# Reading a nanobody interface with a DUF2513 protein

Target, a DUF2513 domain-containing protein from Pigmentiphaga litoralis: MQRDSHTVVLLLRLLREAETSYVGTTALSEGLADIAGDDDVPEGWTQHHLEIMSDIGLVKPKHPGPVTSSTEWRLAWEGYNAVEDSGDDDEDDDTLDD

Starting nanobody: EVQLVESGGGLVQTGDSLRLSCAASGSSGRIYTMAWFRQAPGKQRELVARVDSGGNTVYADFAKVRFTISRDTAKQTVYLQMSSLRPEDTAVYYCAVVWRASLYWGQGTQVTVSS

In silico complex, binder last:
Amino acid sequence: MQRDSHTVVLLLRLLREAETSYVGTTALSEGLADIAGDDDVPEGWTQHHLEIMSDIGLVKPKHPGPVTSSTEWRLAWEGYNAVEDSGDDDEDDDTLDD
Amino acid sequence: EVQLVESGGGLVQTGDSLRLSCAASGSSGRIYTMAWFRQAPGKQRELVARVDSGGNTVYADFAKVRFTISRDTAKQTVYLQMSSLRPEDTAVYYCAVVWRASLYWGQGTQVTVSS
């Protein structure tokens, strides 16, 4: 299985742009597909990454309990810190940082 | 790029202790969260414990009593002290860190607990 670090960054950005509103798993999948230029995101891909991100403390589900395809998500405190210190405020700028 | 090197795994007996270490190299700047996950054969990878940049810890239920996570920020190293090991703790243990909004994984270290 390939590394999914890029997906994590994209999901954090999608949630950051929603500014603390809860965002459903399906909407996040649509956002990933738009960013990647794909019409389809593999089934379960977004939910899998959100579950891992929740385990490591970057996001929280709206309600505790079993995660489903209808689960809604928001940034946790460390998710906010991670996306802000990654230079996300600069990602709208045409910066050539590598 | 961040590179993670785990060490400290091995074959031990029920009731033994092990200390896992994971050193993060190649990162400049803050590592926010450092964590241990484990994966037994045929099972999904599961959180064991995590520690954030402020030193706050979270443990999985199976780890709360027997395992202790800690980090050394100067060395950018995370440790997992495992005590009272049981055969069900047999798994590959993976280090994970959050750096610059990305999640990085180590190669894993095998822990095998014989009965």

The target site is largely helical, with hydrophobic Val8, Val9, Ile52, Ile56 and Leu58 alongside acidic Asp55, Glu78 and Asp85. The binder meets it with all three CDR loops and framework residues Phe37, Leu47 and Trp105. Numbering is sequential along each chain, not by an antibody scheme.

All structures and binding changes here are computational predictions rather than observations. Each variant is made from and compared with the reference, the best design so far.

## CDR2 and the surrounding loops

What does R50Y do in CDR2?

Prediction: Modelled affinity is essentially unchanged. Binder Arg50 hydrogen-bonds to the backbone of target Asp55 and lies against Ile56 and Gly57. Tyrosine loses that bond but rests on Asp55 and Ile56, perhaps compensating.

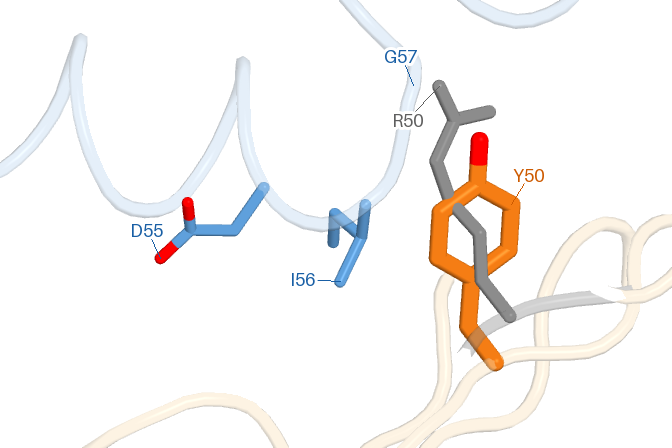
R50Y, with the old side chain gray, the new one orange, and target Asp55, Ile56 and Gly57 blue. These views use one predicted model apiece and draw its polar contacts as dashes; the discussion ignores those that don't recur across predictions.

How do R50P and S53I in CDR2 fare with S102H in CDR3?

Prediction: The calculation disfavors them and yields no reliable pose. Neither new CDR2 side chain can make the original hydrogen bonds to target Asp55 and Glu78, a possible cost. Binder Ser102 only grazes target Ser5 and Val9.

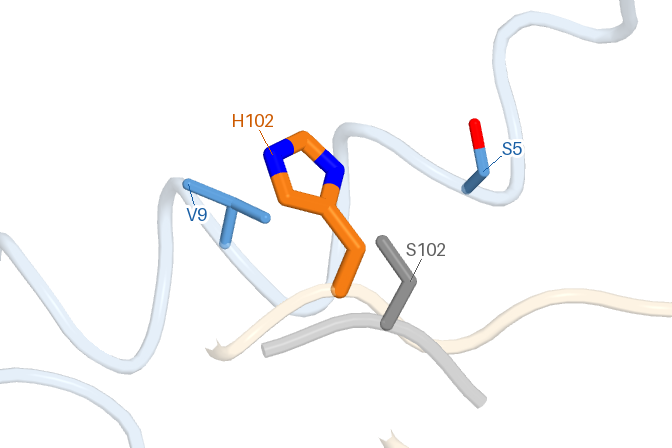
S102H beside target Ser5 and Val9.

What follows from D52N in CDR2?

Prediction: Computed affinity stays about level. The mutation removes a negative charge near target Glu78, but the variant's placement is uncertain, leaving the lack of benefit unexplained.

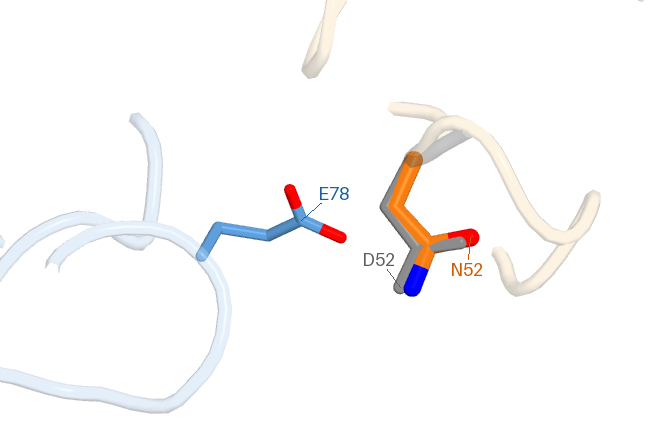
D52N beside target Glu78.

What if each loop changes, through A35P, R50F and A101Y?

Prediction: Expected affinity decreases. In the reference, binder Ala35 and Arg50 touch target Ile56, and binder Ala101 touches target Ala82. Proline may strain the backbone, or tyrosine may crowd the interface, but no dependable pose emerges.

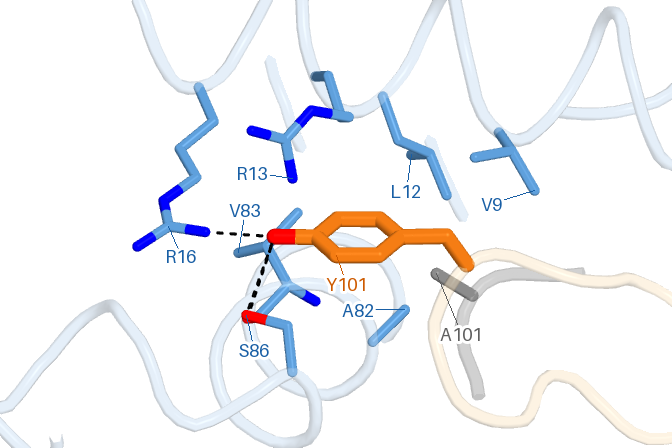
A101Y among target residues including Val9, Leu12 and Ala82.

Does Y104F in CDR3 matter?

Prediction: The calculation has no clear preference. Neither ring contacts the target steadily, so the hydroxyl appears dispensable here.

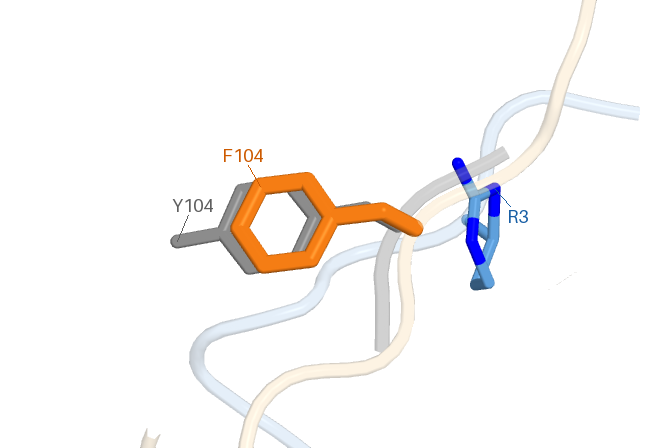
Y104F with target Arg3.

What about the charge reversal R50E?

Prediction: By the model, this variant is less likely to bind. Its geometry is unresolved, but glutamate cannot donate arginine's hydrogen bond and may be repelled by target Asp55.

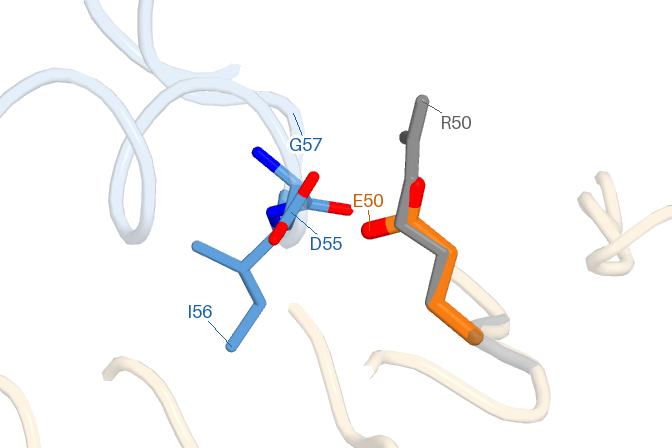
R50E laid onto the reference pose, with target Asp55, Ile56 and Gly57.

## CDR1 and CDR3 against the helices

How does Y104W in CDR3 compare?

Prediction: Computed affinity increases greatly, making this the reference. Neither ring holds a steady target contact, so the effect may be indirect. Target Glu78 gains packing from binder Tyr32 and hydrogen bonds from binder Thr33, while binder Ala101 leaves target Ala82.

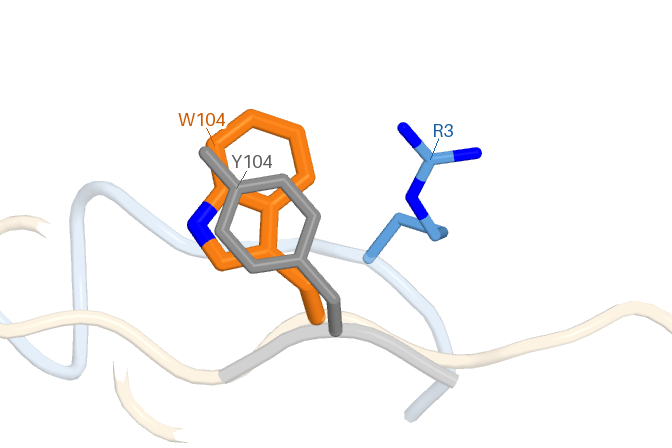
Y104W with target Arg3.

What comes of T33R in CDR1 with A96V and R100N in CDR3?

Prediction: The variant is strongly disfavored by the calculation and cannot be placed reliably. Binder Thr33 touches target Ile56 and bonds to Glu78, whereas the other two positions only skim the target. A long arginine may not fit, though its effect is not isolated.

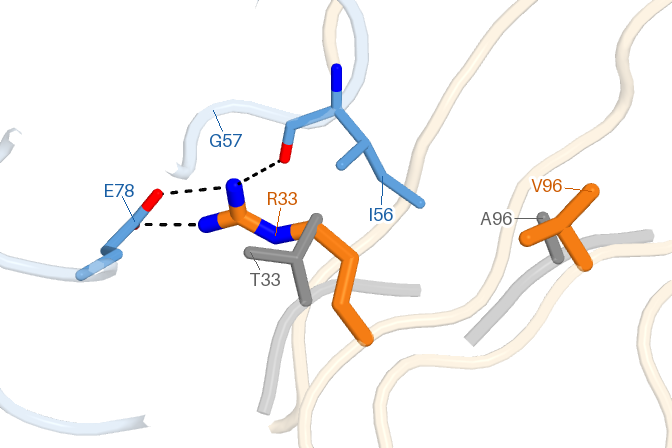
T33R and A96V with target Ile56, Gly57 and Glu78.

What happens with Y32V in CDR1 plus S102G and W104Y in CDR3?

Prediction: The calculation favors this variant, and all three mutations carry forward. Binder Val32 keeps contact with target Glu78, Asn81 and Ala82 but gives up Asp85, which gains a salt bridge from binder Arg30 and packing from binder Arg100. The smaller valine may make room for them. Binder Gly102 loses serine's hydrogen bond to target Ser5, and bonds to target Glu78 also disappear. No single mutation can take the credit.

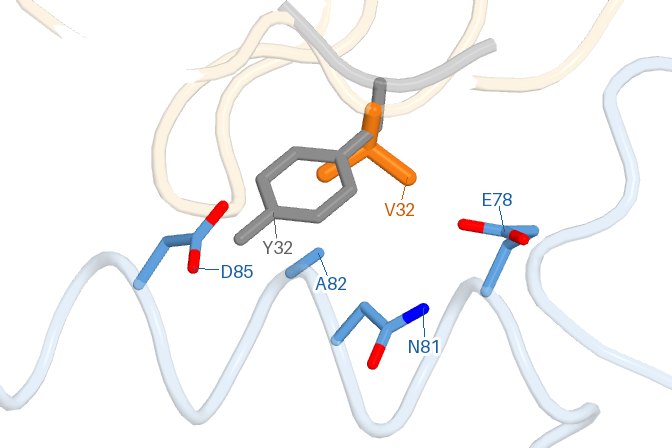
Y32V with target Glu78, Asn81, Ala82 and Asp85.

How does R30Y in CDR1 combine with R50Y and D52K in CDR2?

Prediction: Modelled affinity decreases sharply. Binder Tyr30 merely brushes target Asp85, and losing arginine's salt bridge there is a plausible cause. Binder Tyr50 lies on target Asp55 and Ile56, and binder Lys52 meets target Glu78, but CDR1 loses packing on Ile56 and Ala82.

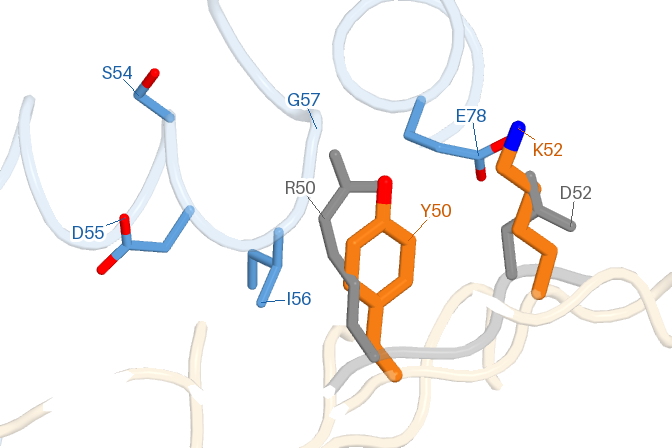
R50Y and D52K with target Asp55, Ile56 and Glu78.

What do the reversions V32Y and G102S do alongside L103A in CDR3?

Prediction: Binding is far less likely, by the model, and the pose is uncertain. Binder Leu103 rests against target Val8, which alanine may be too short to reach. The reversions could also contribute.

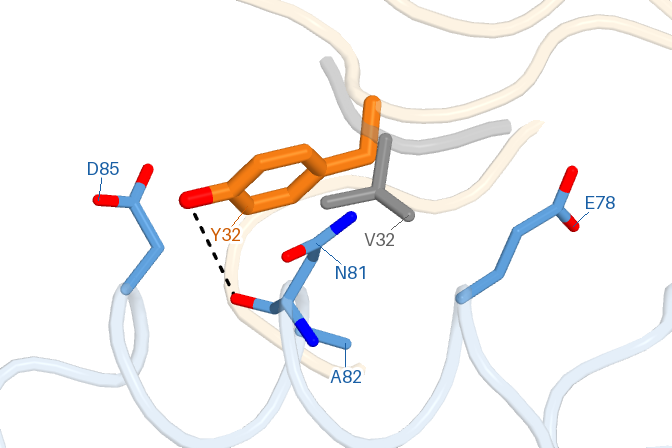
V32Y with target Glu78, Asn81, Ala82 and Asp85.

And R50M in CDR2 with R100G and Y104K in CDR3?

Prediction: The calculation heavily disfavors them. They remove arginines contacting target Asp55, Asp85 and Ser86, plus a ring near target Ser5. Poorer pairing with the acidic surface is possible, but there is no trustworthy structure to confirm it.

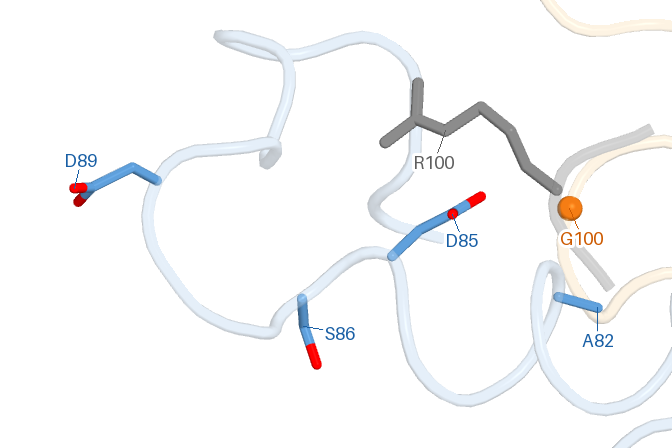
R100G with target Ala82, Asp85, Ser86 and Asp89.

Where do T33N in CDR1 and A101N and L103M in CDR3 lead?

Prediction: Expected affinity decreases steeply, with no settled pose. The original residues touch target Ile56, Ala82 and Val8, respectively. These nonpolar partners may be poorly served by two amides and a more flexible methionine.

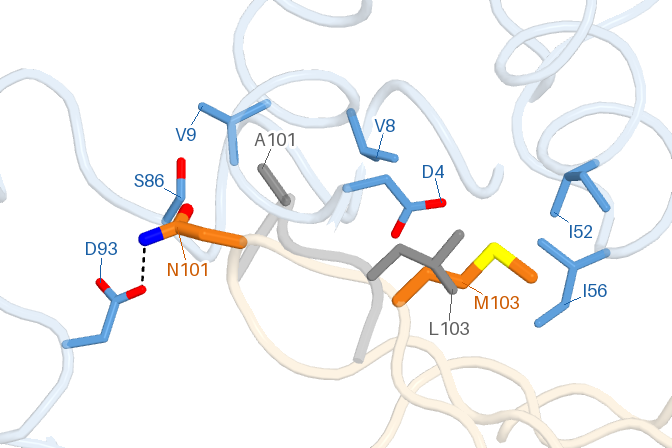
A101N and L103M with target residues including Val8, Val9 and Ser86.

## The surfaces around target Ile56 and Ser5

What results from T33V in CDR1 with R50Y and D52S in CDR2?

Prediction: By the model, this variant is more likely to bind, and it becomes the reference. Binder Val33 touches target Glu78 as well as Ile56, while binder Tyr50 trades arginine's hydrogen bond for packing on target Asp55. Binder Ser52 removes a like charge near Glu78, and binder Arg30 gains a salt bridge to target Glu84. Since R50Y and D52N are each neutral in the starting design, the gain may depend on valine, serine or the combination.

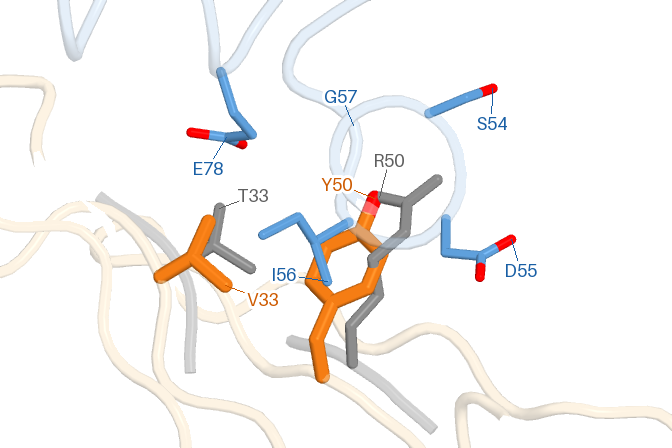
R50Y and T33V with target Asp55, Ile56 and Glu78.

How does S52D in CDR2 fare with L103I and Y104D in CDR3?

Prediction: Computed affinity decreases greatly, and the new contacts are uncertain. Two added carboxylates may be repelled by this acidic target. The variant also reshapes the side chain on target Val8 and removes the ring now resting on target Ser5.

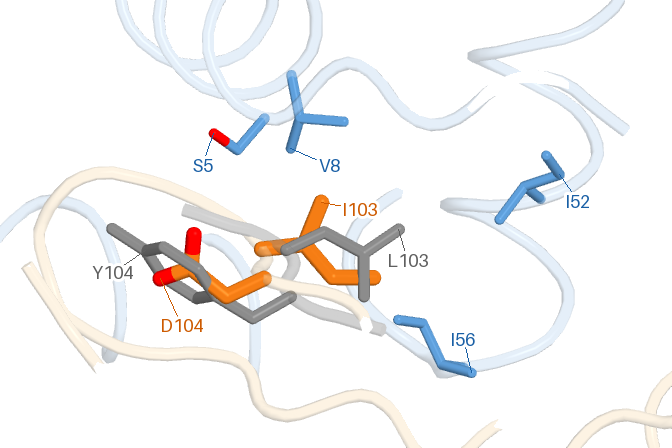
L103I and Y104D with target Ser5, Val8, Ile52 and Ile56.

What does Y104N do alone?

Prediction: It is strongly disfavored by the calculation. Asparagine scarcely reaches target Ser5, where tyrosine packs, and binder Arg30 loses its hold on target Asn81 and Glu84. An aromatic ring here may help seat the whole binder, consistent with the phenylalanine and tryptophan results.

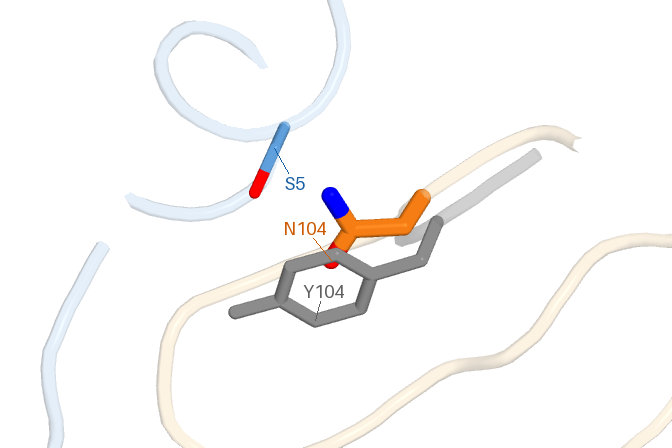
Y104N beside target Ser5.

What about V32Y and V33R in CDR1 with A101I in CDR3?

Prediction: The model finds binding much less likely and offers no firm pose. The binder's valines touch target Ile56, Glu78 and Asn81, while its Ala101 sits against target Val9 and Ala82. Enlarging all three may overcrowd these contacts.

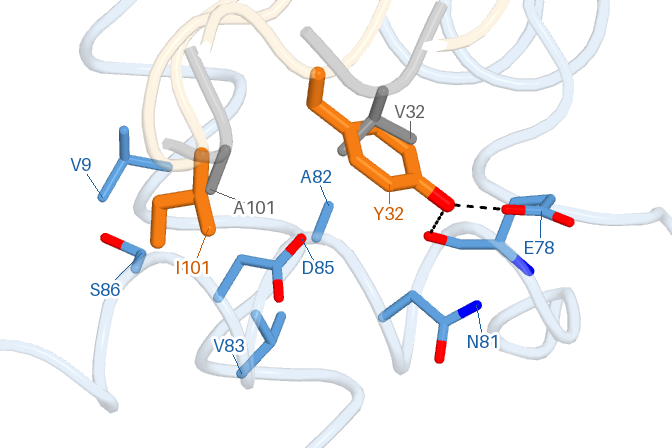
A101I and V32Y with target residues including Val9, Glu78 and Ala82.

## The whole interface

The best design overall: EVQLVESGGGLVQTGDSLRLSCAASGSSGRIVVMAWFRQAPGKQRELVAYVSSGGNTVYADFAKVRFTISRDTAKQTVYLQMSSLRPEDTAVYYCAVVWRAGLYWGQGTQVTVSS

It carries Y32V, T33V, R50Y, D52S and S102G. Its interface is confidently modelled, and its predicted affinity is far above the starting nanobody's.

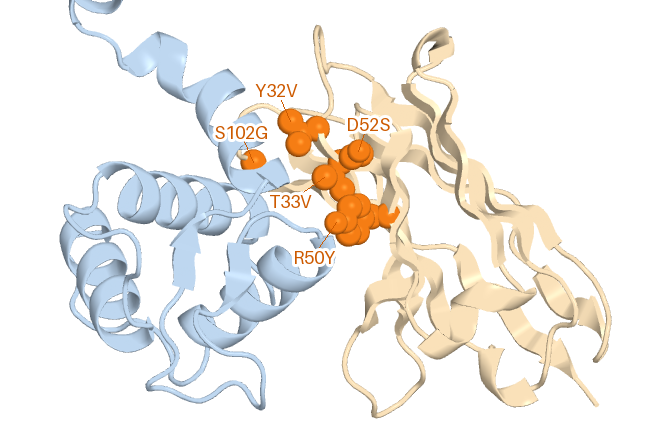
The final complex, with the target pale blue, the binder pale orange and side chains that differ from the start as orange spheres.

The predictions favor a binder that covers the target's hydrophobic residues and offers positive charge to its acidic helix. Binder Arg30 pairs with target Glu84 and Asp85. Compact valines at binder positions 32 and 33, aromatic Tyr50 and uncharged Ser52 together suit the surface around target Ile56 and Glu78. Framework Phe37, Leu47 and Trp105, never varied, cover target Ile52, Asp55 and Ile56.

In CDR3, the predictions favor small Ala101 and hydrophobic Leu103, which pack against target Val9 and Val8 and form backbone hydrogen bonds to Val9 and Ser5. They also favor an aromatic residue at binder position 104.

The clearest things to avoid are glutamate at binder position 50 and asparagine at 104. Combined mutations further suggest avoiding bulk at 33 or 101 and keeping Arg30 and Leu103 in place.